A glutamate on a helix of the target, a DUF3572 domain-containing protein from a Rhodospirillaceae bacterium, marks the site: the CDR2 loop of a 116-residue nanobody gathers around it, beside a patch of leucine and isoleucine. All structures and binding effects here are computed predictions, and none is measured.

Target sequence: MPPSTNYDIESAETLALKAINFILADENLQQGFMATSGIAPEDFKALLGSPDFLGGVLDFLLGNEEQLIKFCEEYEINPADPARARHAFPGAVLDY

Starting nanobody: QVQLVESGGGLVRTGGSLRLSCAASGSLSFINRFKWYRQAPGLQREWIATIYVTGVTSYASSVEGRFTGSRENEETVYLYLNNLEPEDTAVYYCEVRDVVTDEDYWGQGTQVTVSS

Predicted structure:
């Protein structure tokens, strides 16, 4: 069967916004995100409506397993949910 | 704390149009979506539209095709009410939720009155 893509948009947006809050709470994460994306923390609020930005935030955490685990523990998120949420936004890497 | 202000209501004839707005302000962390509700006298509050942070929208079947929501920015949304009918007479409310605290916030509402 093809993979499911039915993770709803409201849940995906909620998870991405929590991820942004997690990054903003840690100066090292802010610097790491800026180094890879070129986006400074003071610009985040203007980009919240960008699906590409939301996807990029999730990609940043998905590429850092230690921080992803901490994020999921802090926000009581199922560890499978960030990868599922990523598929609600454009540019997701398919698992085929 | 978060403050929501709806505006744009008024008196309009059947077939008319209005634009409602909802502006959020205050110390809100992040808003994942705006929801629009309405409440006619003596009835329960009815969900009518959702506008997500990315601008995606969804509508109740009773208003789909006549009402259009749009997002101006992270703090302001509009609801365009077209082809209004007397049954659309209600107080229209917007609602948001702070994604960090899980608290819901409501505005005081704006009255829409559609005369026959």
């Amino acid at each position: 069967m093809p993979p499911s893509t039915n993770y709803d948009i409201e849940s995906a947006e909620t998870l991405a916004l929590k991820a942004i809050n997690f990054i903003l709470a840690d100066e090292n994460l802010q610097q790491g995100f800026m180094a890879t994306s070129g986006i400074a923390p003071e610009d985040f609020k203007a980009l919240l409506g960008s699906p590409d930005f939301l996807g990029g935030v999730l990609d940043f955490l998905l590429g850092n397993e230690e921080q992803l685990i901490k994020f999921c523990e802090e926000y009581e998120i199922n560890p499978a949910d960030p990868a599922r949420a990523r598929h609600a936004f454009p540019g997701a890497v398919l698992d085929y | 704390q978060v403050q929501l202000v709806e505006s744009g209501g008024g008196l309009v004839r059947t077939g008319g149009s209005l634009r409602l707005s909802c502006a959020a302000s205050g110390s809100l962390s992040f808003i994942n979506r705006f929801k629009w509700y309405r409440q006619a006298p003596g009835l329960q509050r009815e969900w009518i539209a959702t506008i997500y942070v990315t601008g995606v929208t969804s509508y109740a079947s009773s208003v789909e095709g006549r009402f259009t929501g749009s997002r101006e920015n992270e703090e302001t949304v509009y609801l365009y009410l077209n082809n209004l009918e007397p049954e659309d007479t209600a107080v229209y409310y917007c609602e948001v939720r702070d994604v960090v605290t899980d608290e819901d916030y409501w505005g005081q509402g704006t009255q829409v009155t559609v005369s026959s």

Numbering runs sequentially along each chain, with no antibody scheme. The glutamate is target Glu13, met by binder Tyr52, Val53 and Thr54. The starting nanobody is the first working design.

In the presence of Y52F, predicted binding appears essentially unaffected. Binder Tyr52 lies against target Ile9, Glu10 and Glu13; phenylalanine keeps the glutamate contacts and loses Ile9. The hydroxyl seems to add little, and the working design keeps its tyrosine.

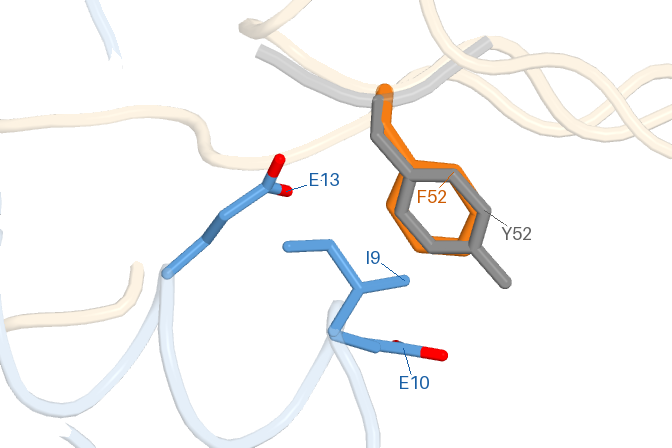
Y52F beside target Ile9, Glu10 and Glu13, with the old side chain gray, the new one orange and target residues blue. These views use one predicted model apiece and draw its polar contacts as dashes; the discussion ignores those that don't recur across predictions.

The computed affinity of F30H+K35L+V99M, set against the working design, comes out far behind. In CDR1, binder Phe30 covers target Leu17, Ile20, Asn21 and Leu48, while binder Lys35 has no steady partner. Val99 in CDR3 rests on target Thr14 and Leu17. The variant cannot be placed reliably. Polar histidine may suit the greasy patch poorly, but its effect is not isolated.

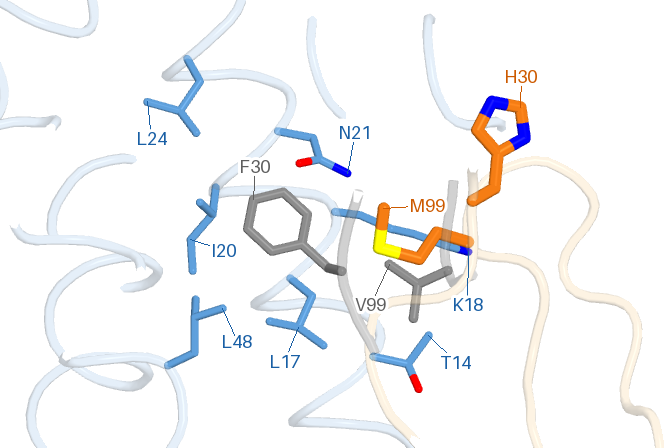
V99M and F30H near target Thr14, Leu17, Ile20, Asn21 and Leu48.

V100A leaves the modelled hold on the target much looser than the working design's. Binder Val100, in CDR3, leans on target Asn21, and with alanine no dependable binding position emerges. The valine's methyl groups probably supply a fit that alanine is too short to make.

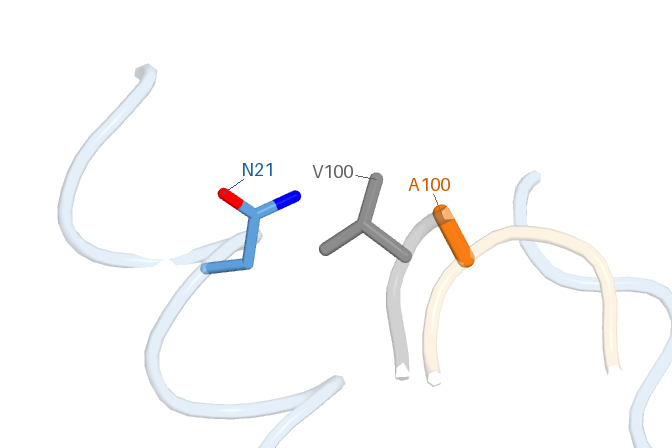
V100A beside target Asn21.

If the binder carries N32M, it is expected to bind far less strongly. Asn32 in CDR1 hydrogen-bonds to target Thr14, whereas the variant has no clear docking. Methionine gives up the amide and adds length, and either could be responsible.

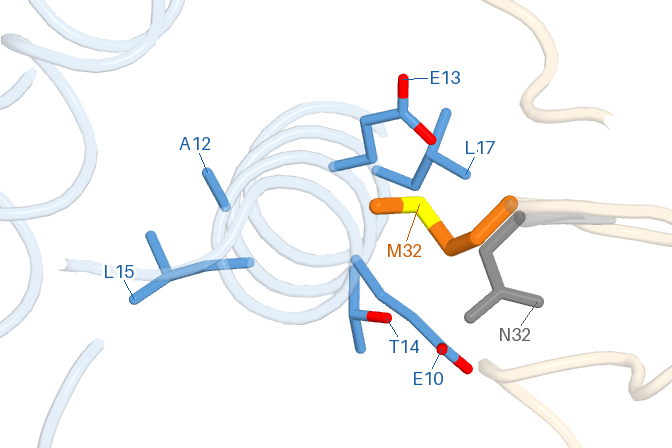
N32M laid onto the earlier design's pose, near target Glu10, Glu13, Thr14 and Leu17.

The thing to know about N32F+Y52E+T54F is that it greatly weakens the predicted interaction. It removes the binder side chains that hydrogen-bond to target Thr14 (Asn32) and Glu13 (Thr54), and swaps binder Tyr52 for an acid beside target Glu10 and Glu13. Crowding by the new rings and charge repulsion are both plausible, but the complex is too uncertain to distinguish them.

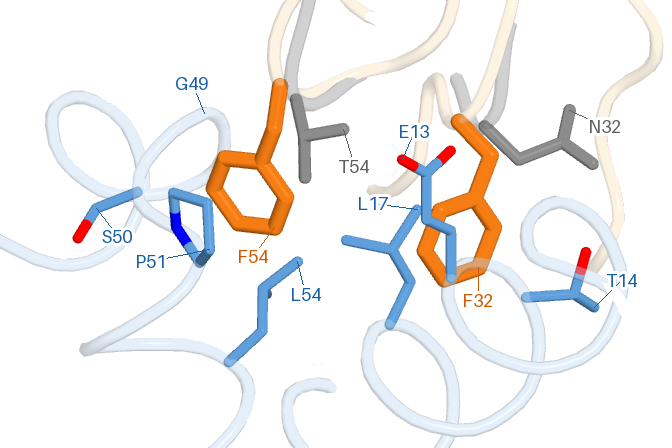
T54F and N32F overlaid on the earlier pose, with target Glu13, Thr14, Leu17 and Pro51.

With V99Q, computed binding appears sharply diminished. The contacts of binder Val99 with target Thr14 and Leu17 give way to an ill-defined interface. A long, polar glutamine is probably a poor substitute for compact hydrocarbon against a leucine.

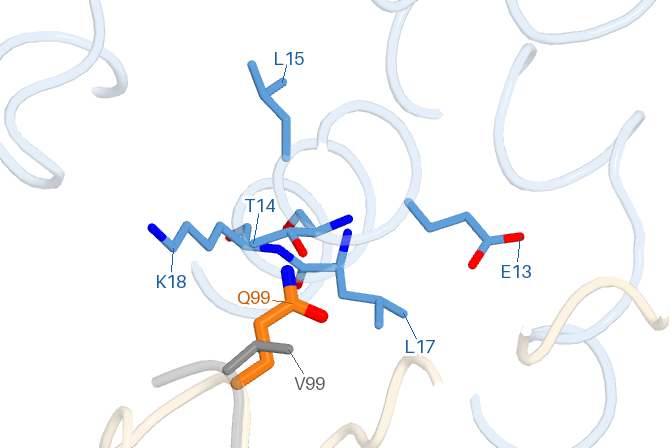
V99Q superimposed on the earlier pose, beside target Thr14, Leu17 and Lys18.

Against the working design, the predicted affinity of I31V+N32V+R33I falls far behind. In CDR1, Ile31 grazes target Leu17, Asn32 bonds to target Thr14, and Arg33 forms a salt bridge with target Glu10. The branched, nonpolar replacements can make neither polar interaction, and the variant finds no convincing placement. Which substitution costs most is unresolved.

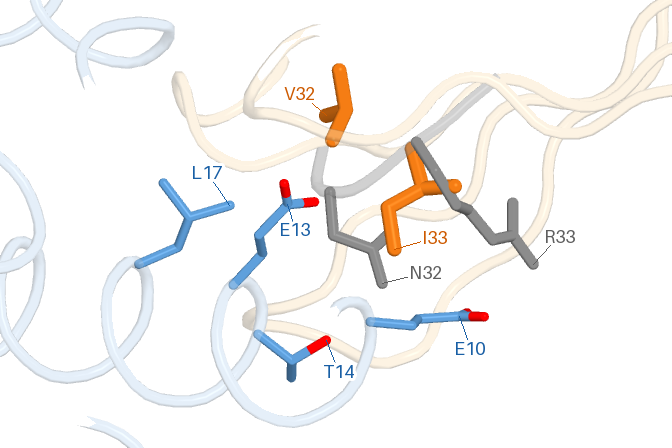
N32V and R33I laid onto the earlier pose, with target Glu10, Glu13, Thr14 and Leu17.

R33L+V53I+V99L leaves the computed grip much looser. Binder Arg33 loses its charge opposite target Glu10, and two binder valines grow: Val53, against target Glu13 and Leu48, and Val99, against target Thr14 and Leu17. Those spaces may not accept larger side chains, though without a trustworthy structure or separate substitutions this is conjecture.

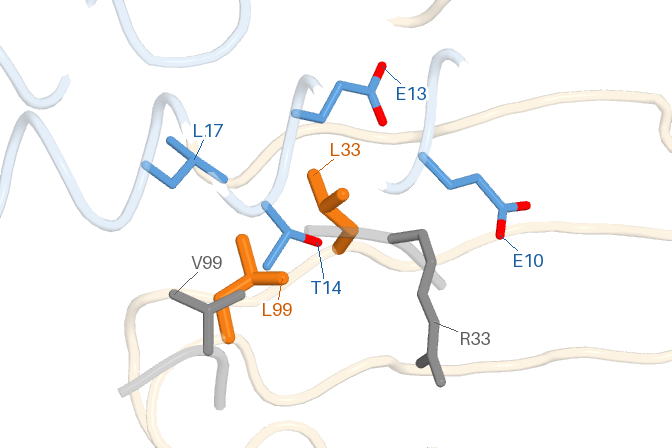
V99L and R33L near target Glu10, Glu13, Thr14 and Leu17.

Given V53D, the binder is predicted to bind far less strongly. Binder Val53 sits against target Glu13 and Leu48, and the aspartate variant has no settled orientation. A carboxylate there would likely be repelled by the glutamate and poorly solvated beside the leucine.

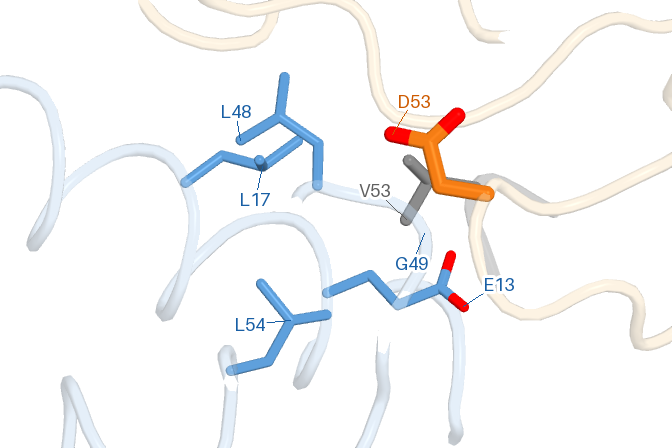
V53D overlaid on the earlier pose, among target Glu13, Leu17 and Leu48.

The point about V53T is that it weakens the modelled interaction, though less severely than aspartate. Threonine keeps valine's shape but trades a methyl for a hydroxyl, and the contacts with target Glu13 and Leu48 can no longer be assigned with confidence. Nonpolar character seems to matter here as well as shape. The working design is still the starting sequence.

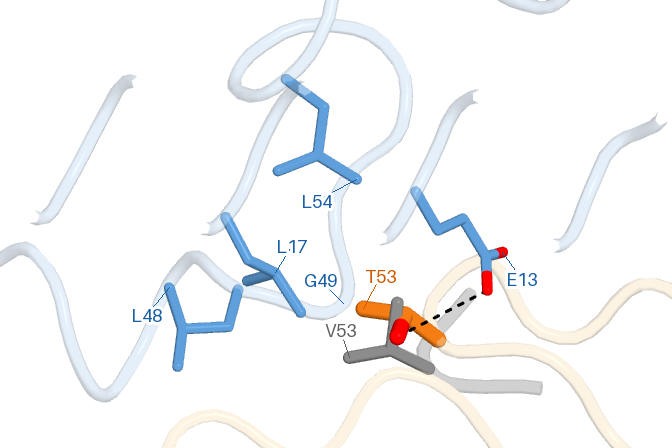
V53T among target Glu13, Leu17 and Leu48.

In the presence of N32S, predicted binding appears enhanced. The hydrogen bond from binder Asn32 to target Thr14 disappears, and serine only brushes target Leu17. Elsewhere, binder Phe30 reaches target Leu24, while binder Thr54 stops pressing against target Glu13 but stays hydrogen-bonded to it. Since methionine, phenylalanine and valine all appear in losing variants, a small polar residue may let CDR1 settle better. N32S enters the working design.

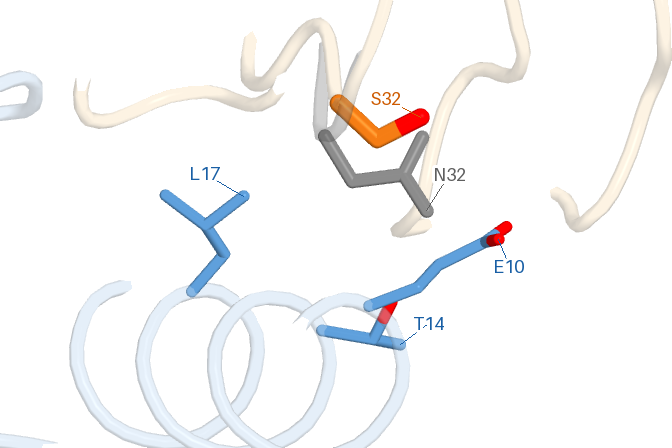
N32S beside target Glu10, Thr14 and Leu17.

The computed affinity of L28I+R33A+T54V, set against the new working design, comes out ahead. Binder position 28 has no steady target contact before or after. Binder Ala33 gives up the salt bridge and merely skims target Glu10 and Glu13. Binder Val54 loses threonine's side-chain hydrogen bond to target Glu13 but retains the backbone one, along with contact with target Pro51. The lost polar interactions are therefore dispensable in this setting, although the contacts do not explain the gain or single out a substitution. All three are carried forward.

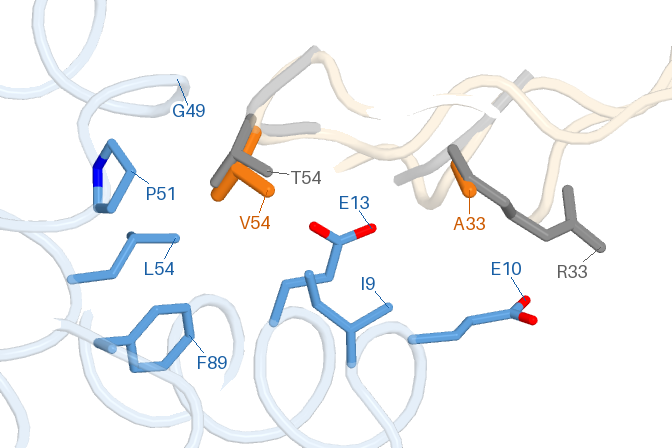
T54V and R33A near target Glu10, Glu13 and Pro51.

I31M leaves the predicted hold tighter than that of the working design. Binder Met31 makes only glancing contact with target Leu17, just as isoleucine does, so the contacts offer no explanation. The substitution is kept.

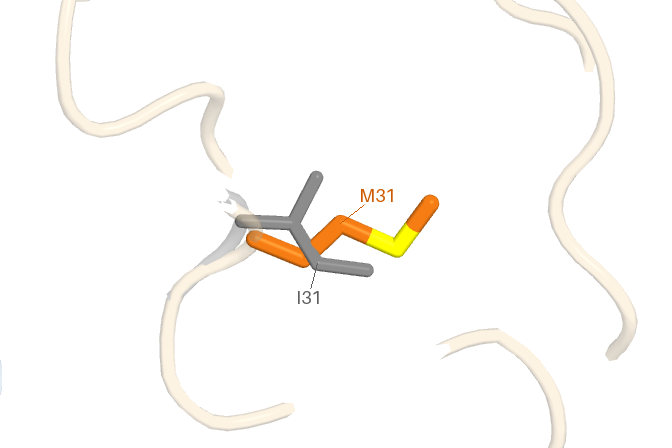
I31M in close-up, with no target residue near enough to be drawn.

If the working design takes Y52M+V99Y+V100Q, it is expected to bind much less strongly. The binder loses the Tyr52 ring over target Ile9, Glu10 and Glu13. It also loses both CDR3 contact valines: Val99, now against target Thr14, Leu17 and Lys18, and Val100, against target Asn21. No reliable complex results. The larger CDR3 residues may not fit, but the missing ring could matter too.

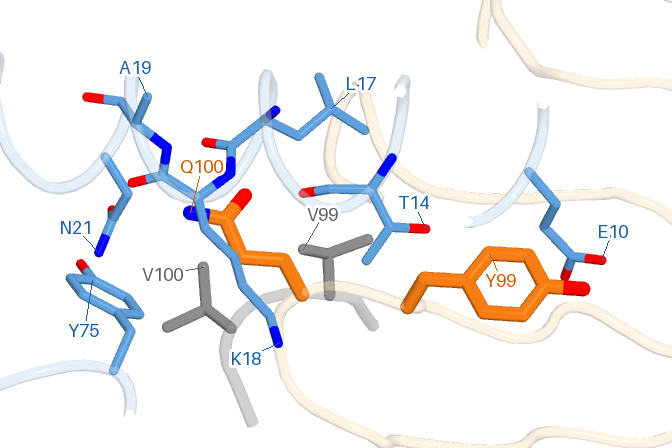
V99Y and V100Q superimposed on the earlier pose, with target Thr14, Leu17, Lys18 and Asn21.

The thing to note about Y52M+V53T+V99I is that it greatly weakens the computed interaction. The ring at binder position 52 is again removed and binder Val99 enlarged. Binder Val53, which now both touches target Glu13 and makes a backbone hydrogen bond with it, turns polar. The new contacts are uncertain. V53T is unfavorable alone in the starting sequence, so it probably contributes.

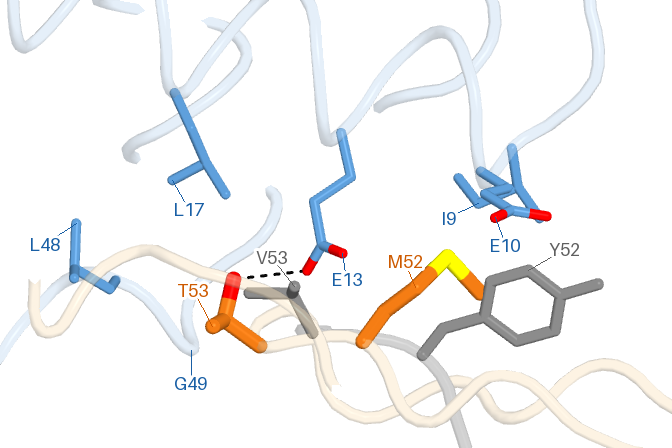
Y52M and V53T near target Ile9, Glu10, Glu13 and Leu48.

With V53S, modelled binding appears greatly diminished. Serine has little of the hydrocarbon that binder Val53 lays against target Glu13, and the variant lacks a credible bound arrangement. As with aspartate and threonine, polarity seems unwelcome here, and valine stays.

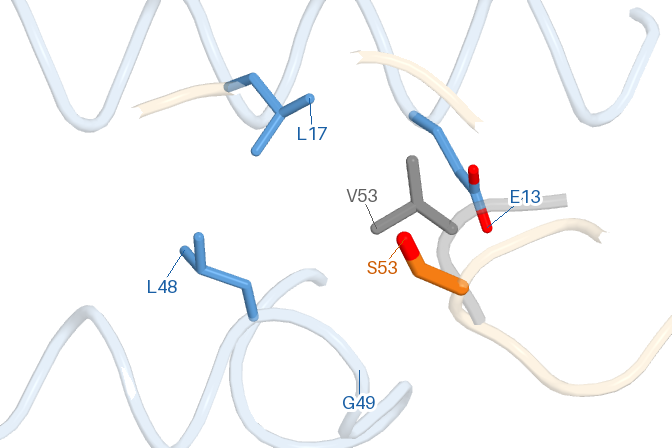
V53S beside target Glu13, Leu17, Leu48 and Gly49.

The best design overall is L28I+I31M+N32S+R33A+T54V. It is predicted to bind far better than the start, with moderate confidence in its interface.

Final sequence: QVQLVESGGGLVRTGGSLRLSCAASGSISFMSAFKWYRQAPGLQREWIATIYVVGVTSYASSVEGRFTGSRENEETVYLYLNNLEPEDTAVYYCEVRDVVTDEDYWGQGTQVTVSS

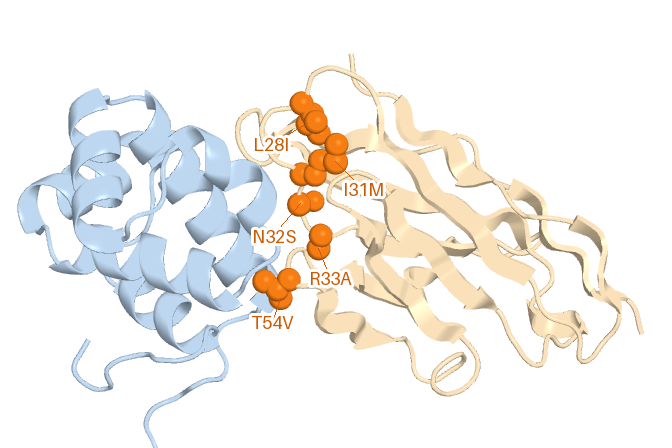
The whole final complex, with the target pale blue, the binder pale orange and the side chains that differ from the start as orange spheres.

The predictions favor a binder that meets this target's helices with closely fitted, largely nonpolar side chains. Binder Phe30 covers target Leu17, Ile20, Asn21 and Leu48. Compact valines at binder positions 99 and 100 follow the target helix from Thr14 to Asn21. Around target Glu13, the favored CDR2 has an aromatic ring at 52, either tyrosine or phenylalanine, then valines at 53 and 54 that make backbone hydrogen bonds with the glutamate.

In CDR1, the predictions prefer methionine at 31 and a small serine at 32. Binder Ala33, Ile28 and Val54 are supported only as a set. In the final model, binder Lys35 supplies the salt bridge to target Glu10, and framework Glu74 rests against target Lys45.

The predictions argue against polar or acidic residues at binder position 53, methionine at 32, glutamine at 99 and shortening to alanine at 100. Histidine at 30, a nonaromatic residue at 52 and larger hydrophobic residues at 99 also look unfavorable, although they are seen only in combination with other substitutions.